# An antibody Fv against a Streptomyces carrier domain

## The starting interface

The starting design is an antibody Fv that lies across the helices of a carrier domain-containing protein from Streptomyces filamentosus. Every structure and binding effect described here is computed, not measured. Residues are numbered sequentially along each chain.

Target: MTPSPRSATAAPTQEEATALVAGLLARLLELSPQDVDPGIPVSAYGIDSATSTLLAHEIEDACGIAVDLELLLGGPTVAEIAAEVTAGSRPARP

Starting design: VH: EVQLLESGGGLVQPGGSLRLSCAASGFTLSDYKMSWVRQAPGKGLELVSDIEDIGGFVATYYSDSVKDRFTISRDDSKNTLYLQMNSLRAEDTAVYYCTVEKLFTLAYWGQGTLVTVSS VL: DIQLTQSPSSLSASVGDRVTITCRASQSLDHQGLIKLHWYQQKPGKAPKLLIYRVSNLESGVPSRFSGSGSGTDFTLTISSLQPEDFATYYCQHSPGGGSTFGGGTKVEIK

A model of the two together, with the target as the first chain:
Amino acid sequence: MTPSPRSATAAPTQEEATALVAGLLARLLELSPQDVDPGIPVSAYGIDSATSTLLAHEIEDACGIAVDLELLLGGPTVAEIAAEVTAGSRPARP
Amino acid sequence: EVQLLESGGGLVQPGGSLRLSCAASGFTLSDYKMSWVRQAPGKGLELVSDIEDIGGFVATYYSDSVKDRFTISRDDSKNTLYLQMNSLRAEDTAVYYCTVEKLFTLAYWGQGTLVTVSS
Amino acid sequence: DIQLTQSPSSLSASVGDRVTITCRASQSLDHQGLIKLHWYQQKPGKAPKLLIYRVSNLESGVPSRFSGSGSGTDFTLTISSLQPEDFATYYCQHSPGGGSTFGGGTKVEIK
């Protein structure tokens, strides 16, 4: 589902999506973004199903890309979540 | 303590311009989604614009009624949100509120600043 | 676009009355395990104040006489025993990212 376009928003690169997801996770956990390691599972931060649901909604609110809640409940890394965001935004071409 | 203080409202003729300011204290404005919500006299609430920056990913929104006439911006060094309003019309007459989003709600509101567009 | 229709647009009631205000969405608000439907109170000359978030969660400092319920397209705000300080206009809001929609408001007046 594609939400209404937001002004000045472009499809994120993997690096941009990683920074976005890390920033949102840090906000939800009241951490500094520097305290989020994109390479470790989000479950290591003590995230539960309620927080995972909020994170999915925050990602969609920010970039318009729905992330599968089942993925988040599986304890992926921030980098793996960012890959899903990037995959959902890829243009249809080679 | 979170505080939001709007300023810059006043009387302006149609076609004129105003810039509204919202000074924030008690939190870092750039860490949150910030919004302008207006209320015409005797009428309901309308979202005008919002802005958010997360790790360099910037998103803005404008309602159709103000798109291309209004510009939301912020100055992080002053912890201040702005709304530049150009080509003002009578229907832009309203109290303008600055708000902070928290967990998908408009959790904190300023006291508002009145904009009157009249010839 | 999702529209929110509040009813009634205004009502008069006595102190102690149970008051129910409805908000109907043009389509279901259920999305990925959340319903982002909220209620605000606004007294004359003041900014709105958040009362209830995500359907039924009472904001801190809000009296327990306020409650919210609903799902799908139909939502209610209930004041179990109306008090003199509850004179206000009440708004529902849906906050789907990238925009927000408010209901038209319900003005509560005490007889």
């Amino acid at each position: 589902m594609t939400p209404s376009p937001r002004s000045a928003t472009a499809a994120p690169t993997q690096e941009e999506a990683t920074a976005l997801v890390a920033g949102l996770l840090a906000r939800l956990l009241e951490l500094s973004p520097q305290d989020v390691d994109p390479g470790i599972p989000v479950s290591a931060y003590g995230i539960d199903s309620a927080t995972s649901t909020l994170l999915a909604h925050e990602i969609e609110d920010a970039c318009g890309i729905a992330v599968d809640l089942e993925l988040l409940l599986g304890g992926p890394t921030v980098a793996e979540i960012a890959a899903e965001v990037t995959a959902g935004s890829r243009p249809a071409r080679p | 303590e979170v505080q939001l203080l709007e300023s810059g409202g006043g009387l302006v003729q149609p076609g004129g311009s105003l810039r509204l300011s919202c000074a924030a204290s008690g939190f870092t404005l750039s860490d949150y989604k910030m919004s302008w919500v207006r209320q015409a006299p005797g009428k309901g609430l309308e979202l005008v614009s919002d802005i958010e920056d997360i790790g360099g990913f910037v998103a803005t929104y404008y309602s159709d009624s103000v798109k291309d006439r209004f510009t939301i911006s912020r100055d992080d060094s002053k912890n201040t949100l702005y709304l530049q309003m150009n080509s003002l019309r009578a229907e832009d007459t309203a109290v303008y509120y600055c708000t902070v989003e928290k967990l998908f709600t408009l959790a904190y509101w300023g006291q508002g600043t009145l904009v009157t567009v009249s010839s | 676009d999702i529209q929110l229709t509040q009813s009634p647009s205004s009502l008069s009631a006595s102190v102690g009355d149970r008051v129910t205000i409805t908000c109907r969405a043009s389509q279901s608000l259920d999305h990925q395990g959340l319903i982002k439907l909220h209620w605000y109170q606004q007294k004359p000359g003041k900014a709105p104040k958040l009362l209830i978030y995500r359907v039924s969660n009472l904001e801190s400092g809000v009296p327990s006489r306020f409650s919210g319920s609903g799902s799908g397209t139909d939502f209610t705000l209930t004041i179990s025993s109306l008090q003199p300080e509850d004179f206000a206009t009440y708004y529902c809001q849906h906050s789907p990212g990238g925009g927000s929609t408010f209901g038209g408001g319900t003005k509560v007046e005490i007889k």

Heavy-chain I54 and F57, in CDR-H2, cover a hydrophobic patch formed by target P12, L20, G23, L24 and C63. Nearby, heavy-chain D50 and E52 make salt bridges with target R6 and R27, respectively. Heavy-chain F104, in CDR-H3, rests on the target helix carrying L54, H57, E58 and D61, while light-chain H31, Q32, L34 and K36, in CDR-L1, surround target H57.

Each design is compared with the incumbent, the best so far.

## The rim of the interface

For heavy-chain E101K with light-chain G97R, the predicted verdict is an equivalent binder. Heavy-chain K101 turns a like-charge approach to target D61 into a salt bridge, and light-chain R97 pairs with target E60, which the glycine did not reach. Solvent-exposed ion pairs often barely repay the cost of shedding water, which may explain the tie. The starting design stays.

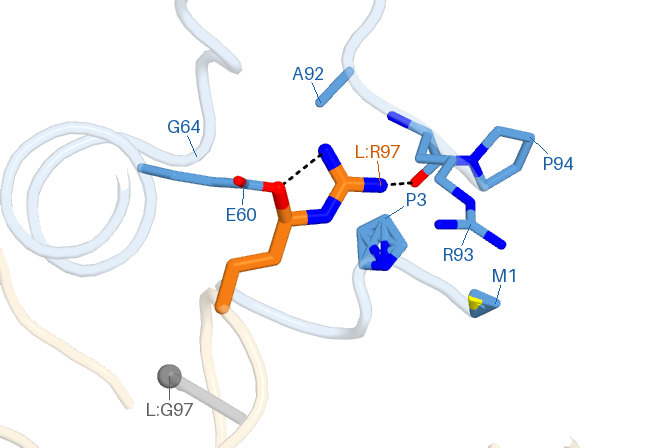
Light-chain G97R near target P3, E60 and G64, with the old side chain gray, the new one orange and target residues blue. In every panel, a dashed line is a polar contact in that particular model; the discussion ignores those that don't recur across predictions.

Modelled in complex with the target, heavy-chain D53E/G55A is seemingly no different as a binder. Heavy-chain position 53 only grazes target R27 with either acid, and the new methyl of heavy-chain A55 settles against target A19. Such peripheral changes apparently count for little, and neither is kept.

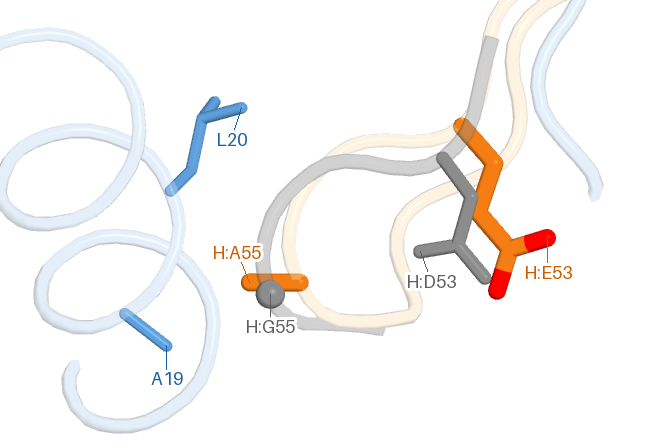
Heavy-chain D53E and G55A with target A19 and L20.

Against the incumbent, heavy-chain I54V with light-chain L34I likely loses on binding. Heavy-chain I54 lay against target L20, G23 and L24, and light-chain L34 against target T53 and H57, but the mutant has no reliable pose. Shortening one side chain and moving the branch of the other could loosen either patch.

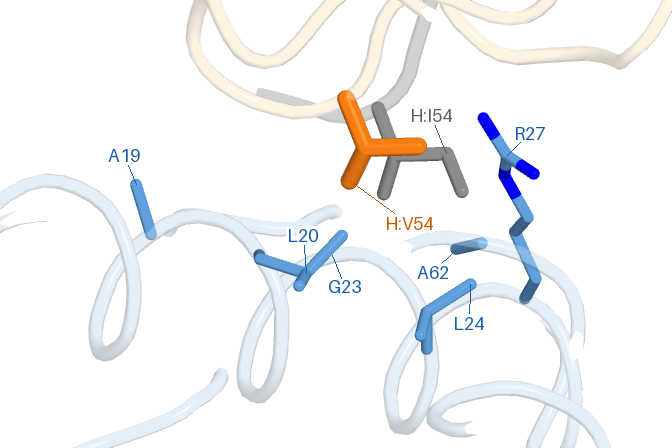
Heavy-chain I54V beside target L20, G23, L24 and R27.

## Around target R27 and H57

Next comes heavy-chain K33R/D53V, which enhances predicted binding. Heavy-chain K33 merely sat near the like charge of target R6. The arginine still sits near target R6, and now R27 too, but it lies against target R6 and D61 and forms a salt bridge with target E58. Heavy-chain V53 makes no lasting contact, though it removes an acid from an acidic loop. The arginine's reach is the more visible explanation, but either mutation could contribute. Both enter the incumbent.

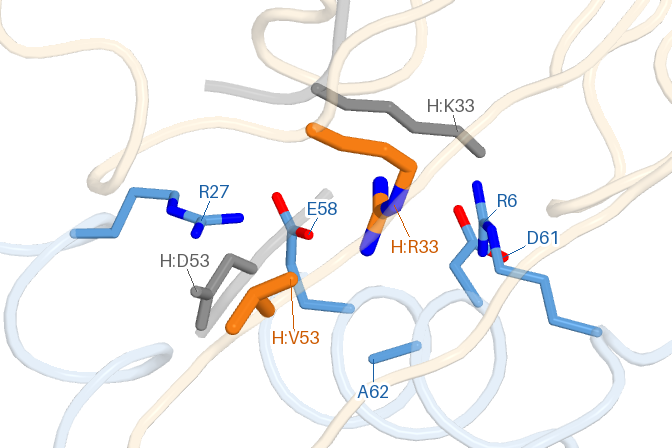
Heavy-chain K33R and D53V with target R6, R27, E58 and D61.

The computed verdict on heavy-chain E52R/G55L is an impaired binder. Heavy-chain R52 gains salt bridges with target E58 and D61, but now confronts target R27, the glutamate's former partner. Heavy-chain L55 leans on target E16 and L20, which the glycine hardly approached. The pose shifts and heavy-chain D50 loses target R6, so the new contacts seem to come at the expense of a better arrangement.

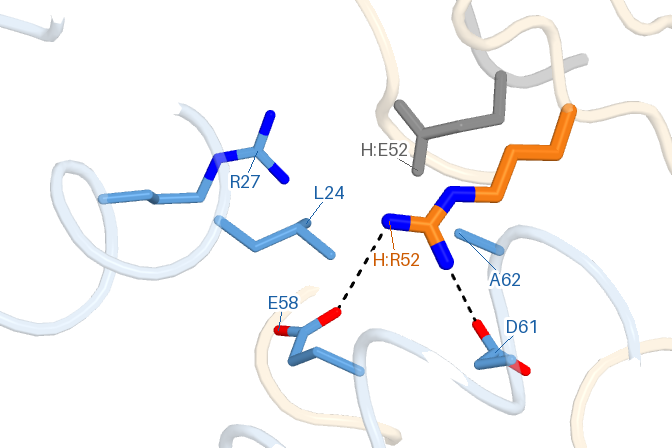
Heavy-chain E52R among target R27, E58, D61 and A62.

In the modelled complex, heavy-chain D31N with light-chain H31Y appears a much weaker binder. Heavy-chain N31 keeps the backbone hydrogen bond to target R27 and adds contact with target P33. Light-chain Y31 still hydrogen-bonds to target E60 but lacks the histidine's backbone bond to target H57. The Fv shifts, drawing heavy-chain F104 off target H57 and D61. That displacement may be the cost, though it cannot be assigned to either mutation.

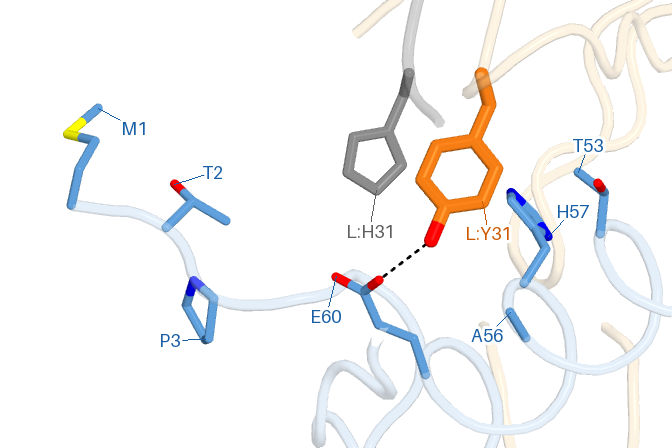
Light-chain H31Y beside target P3, H57 and E60.

## The aromatic contacts and their neighbours

Heavy-chain F104N with light-chain L29I likely loses heavily to the incumbent. No dependable pose emerges. Light-chain L29 had no persistent target contact, whereas heavy-chain F104 spanned target L54, H57, E58 and D61. A small polar amide cannot cover that helical face as a ring does, making it the likelier cause.

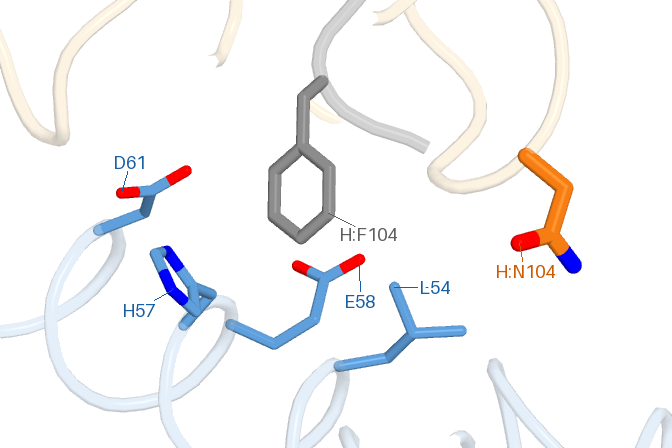
Heavy-chain F104N, laid onto the earlier design's pose, with target L54, H57, E58 and D61.

With heavy-chain F57P and light-chain D30G, predicted binding is greatly diminished. Again the model settles on no convincing pose. Heavy-chain F57 touched target A8, P12, L20, A62 and C63, while light-chain D30 had no regular partner. Proline removes the aromatic surface and constrains the backbone, and the glycine might also loosen CDR-L1.

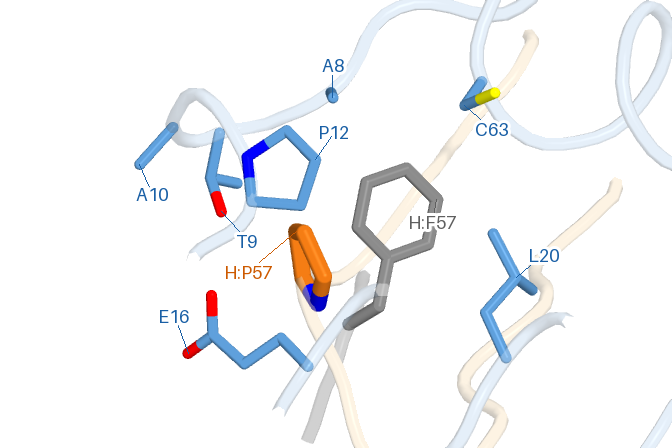
Heavy-chain F57P with target A8, P12, L20 and C63.

For light-chain L29V/L34D, the prediction is an impaired binder. Light-chain position 29 stays clear of the target. Light-chain D34 gives up the leucine's contact with target T53, touches target L54 and hydrogen-bonds to target H57, while heavy-chain F104 slips off target H57 and D61. The new bond probably does not compensate for placing a charge where leucine fitted.

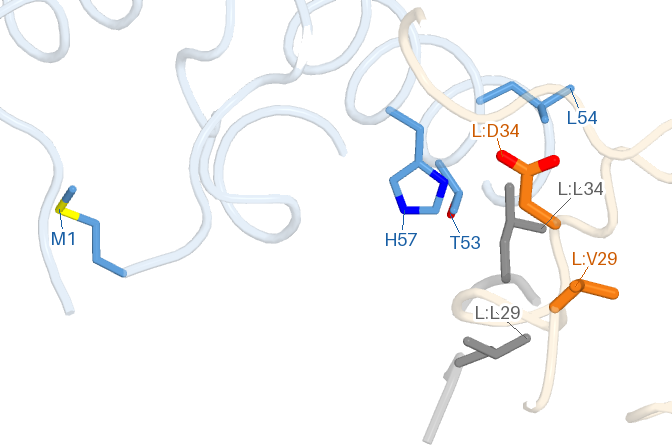
Light-chain L34D and L29V with target T53, L54 and H57.

Modelled with the target, heavy-chain D50L with light-chain G97I is seemingly a far weaker binder. Its pose is unresolved. Leucine cannot replace the salt bridge from heavy-chain D50 to target R6, and isoleucine puts a branched side chain where light-chain G97 skimmed target D61 and the N-terminal tail. Since arginine was tolerated there in an earlier pair, bulk alone is an unlikely explanation.

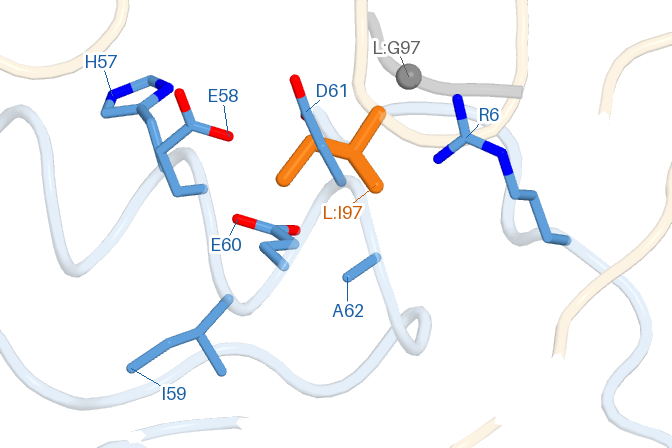
Light-chain G97I, laid onto the earlier design's pose, near target R6, E60 and D61.

Against the incumbent, heavy-chain I54V/F57S likely loses by a wide margin. Heavy-chain V54 leaves target L20 and L24 and only brushes target A62, while heavy-chain S57 holds none of the phenylalanine's contacts. The pose moves, presumably because too little nonpolar surface remains to seat CDR-H2.

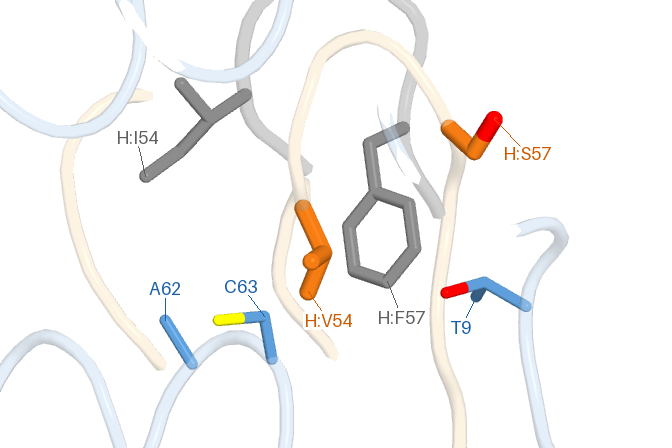
Heavy-chain I54V and F57S, with the old binder laid onto the new pose, near target T9, A62 and C63.

## CDR-H2 and the light-chain loops

The next design, heavy-chain E52D with light-chain P96R, enhances predicted binding. The shorter acid keeps the salt bridge with target R27, and light-chain R96, like the proline, barely reaches target S4 and D61. These direct contacts do not explain the gain. A subtle reseating might, since light-chain Q32 adds hydrogen bonds to the backbone of target V67 and L69, and heavy-chain R33 to that of target D61. Both mutations are carried forward.

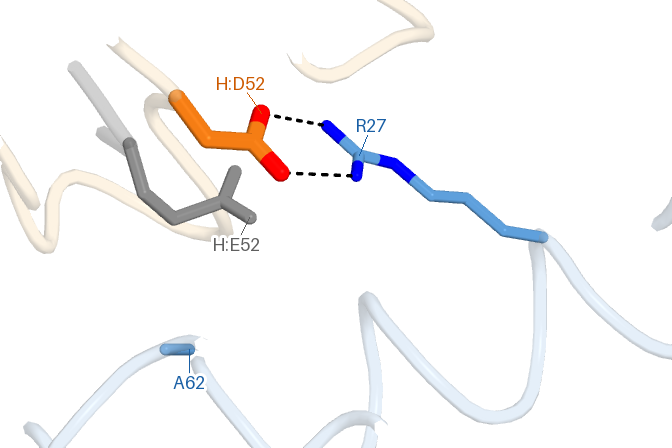
Heavy-chain E52D with target R27 and A62.

For heavy-chain F57W with light-chain H31Y, the computed verdict is an improved binder. Heavy-chain W57 retains the phenylalanine's contacts with target P12, L20 and C63 and adds a hydrogen bond to the backbone of target A62, which an indole NH can supply and a phenyl ring cannot. Light-chain Y31 this time preserves the histidine's contacts with target M1, H57 and E60, so its earlier showing may reflect the accompanying mutation or the background. The tryptophan is the plausible source of the gain, though it is not isolated. This design becomes the incumbent.

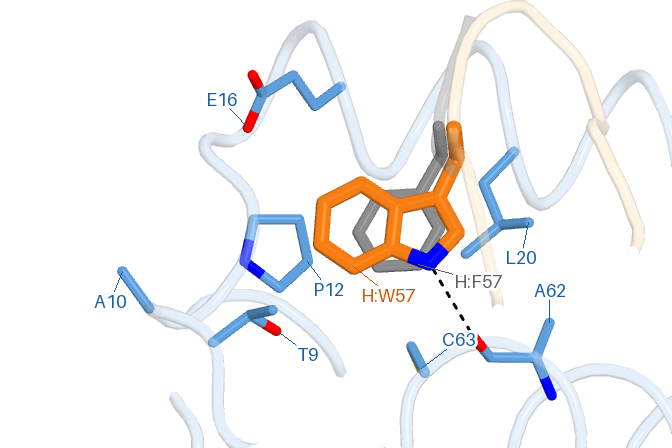
Heavy-chain F57W among target P12, L20, A62 and C63.

Heavy-chain D52Y with light-chain G97S looks much weaker as a binder in the model. Heavy-chain Y52 hydrogen-bonds to target R27 and E58 and lies against target D61 and A62, but forfeits the salt bridge. Light-chain S97 loses the backbone hydrogen bond that the glycine makes to target D61 in the incumbent. Either loss could matter, although both designs that remove the acid at heavy-chain position 52 fall behind.

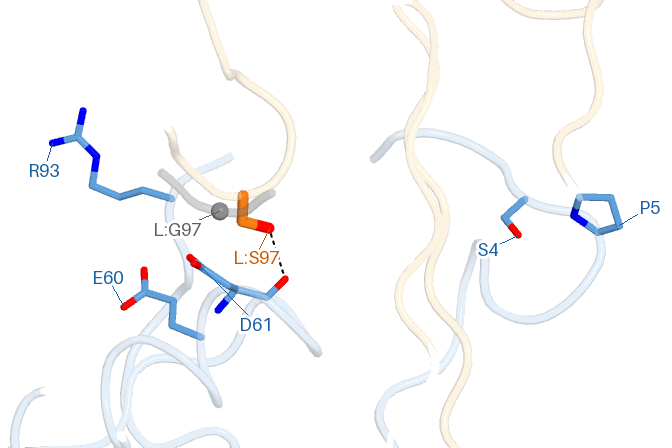
Light-chain G97S near target S4, P5, E60 and D61.

Heavy-chain W57G with light-chain L34I likely loses badly to the incumbent. Heavy-chain G57 abandons all the tryptophan's contacts, whereas light-chain I34 keeps target T53 and H57 and adds target L54. The pose shifts and heavy-chain F104 leaves target H57. Uncovering the hydrophobic patch is the most probable cause.

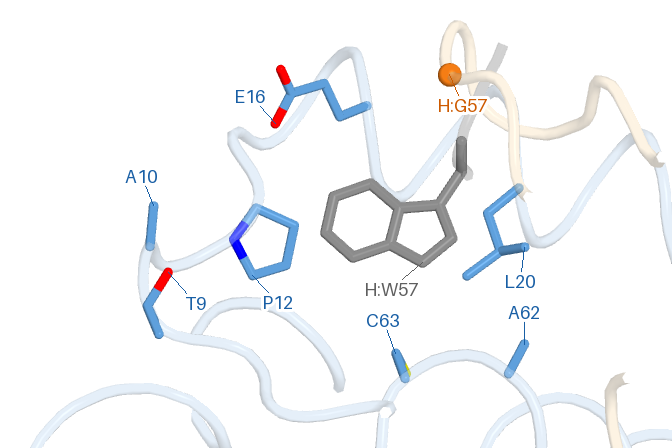
Heavy-chain W57G with target P12, L20, A62 and C63.

## What the target asks of a binder

The best design carries heavy-chain K33R/E52D/D53V/F57W and light-chain H31Y/P96R. It has a confidently modelled interface and is predicted to bind far better than the start.

Final design: VH: EVQLLESGGGLVQPGGSLRLSCAASGFTLSDYRMSWVRQAPGKGLELVSDIDVIGGWVATYYSDSVKDRFTISRDDSKNTLYLQMNSLRAEDTAVYYCTVEKLFTLAYWGQGTLVTVSS VL: DIQLTQSPSSLSASVGDRVTITCRASQSLDYQGLIKLHWYQQKPGKAPKLLIYRVSNLESGVPSRFSGSGSGTDFTLTISSLQPEDFATYYCQHSRGGGSTFGGGTKVEIK

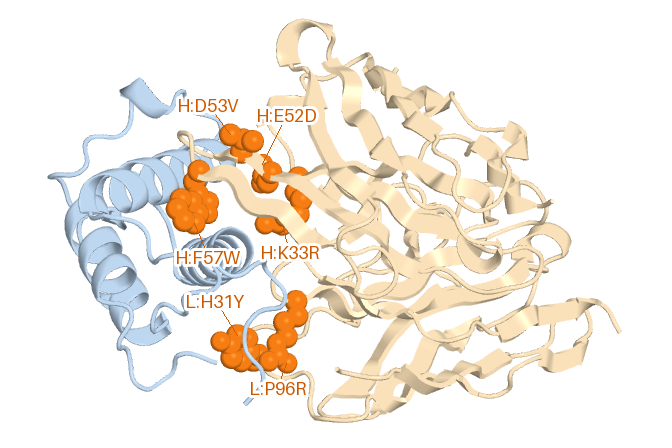
The final complex, with the target pale blue, the binder pale orange and side chains that differ from the start as orange spheres.

Because the mutations come in pairs, preferences at single positions remain inferences. The predictions favor large nonpolar side chains on two surfaces: heavy-chain I54 and an aromatic at heavy-chain 57, preferably tryptophan, over the patch around target L20, and heavy-chain F104 against target L54, H57 and E58.

They also favor acids at heavy-chain 50 and 52 for target R6 and R27, and arginine at heavy-chain 33 reaching toward target E58 or D61. Around target H57, the preferred light chain keeps L34 for nonpolar contact, Q32 and K36 for hydrogen bonds, and tyrosine or histidine at 31 to engage target E60. Glycine is the safest choice at light-chain 97.

The models argue against shrinking the hydrophobic anchors, removing those acids or placing a charge at light-chain 34. Extra salt bridges at the rim bring no evident predicted gain, and the favored designs add contacts while leaving the pose in place.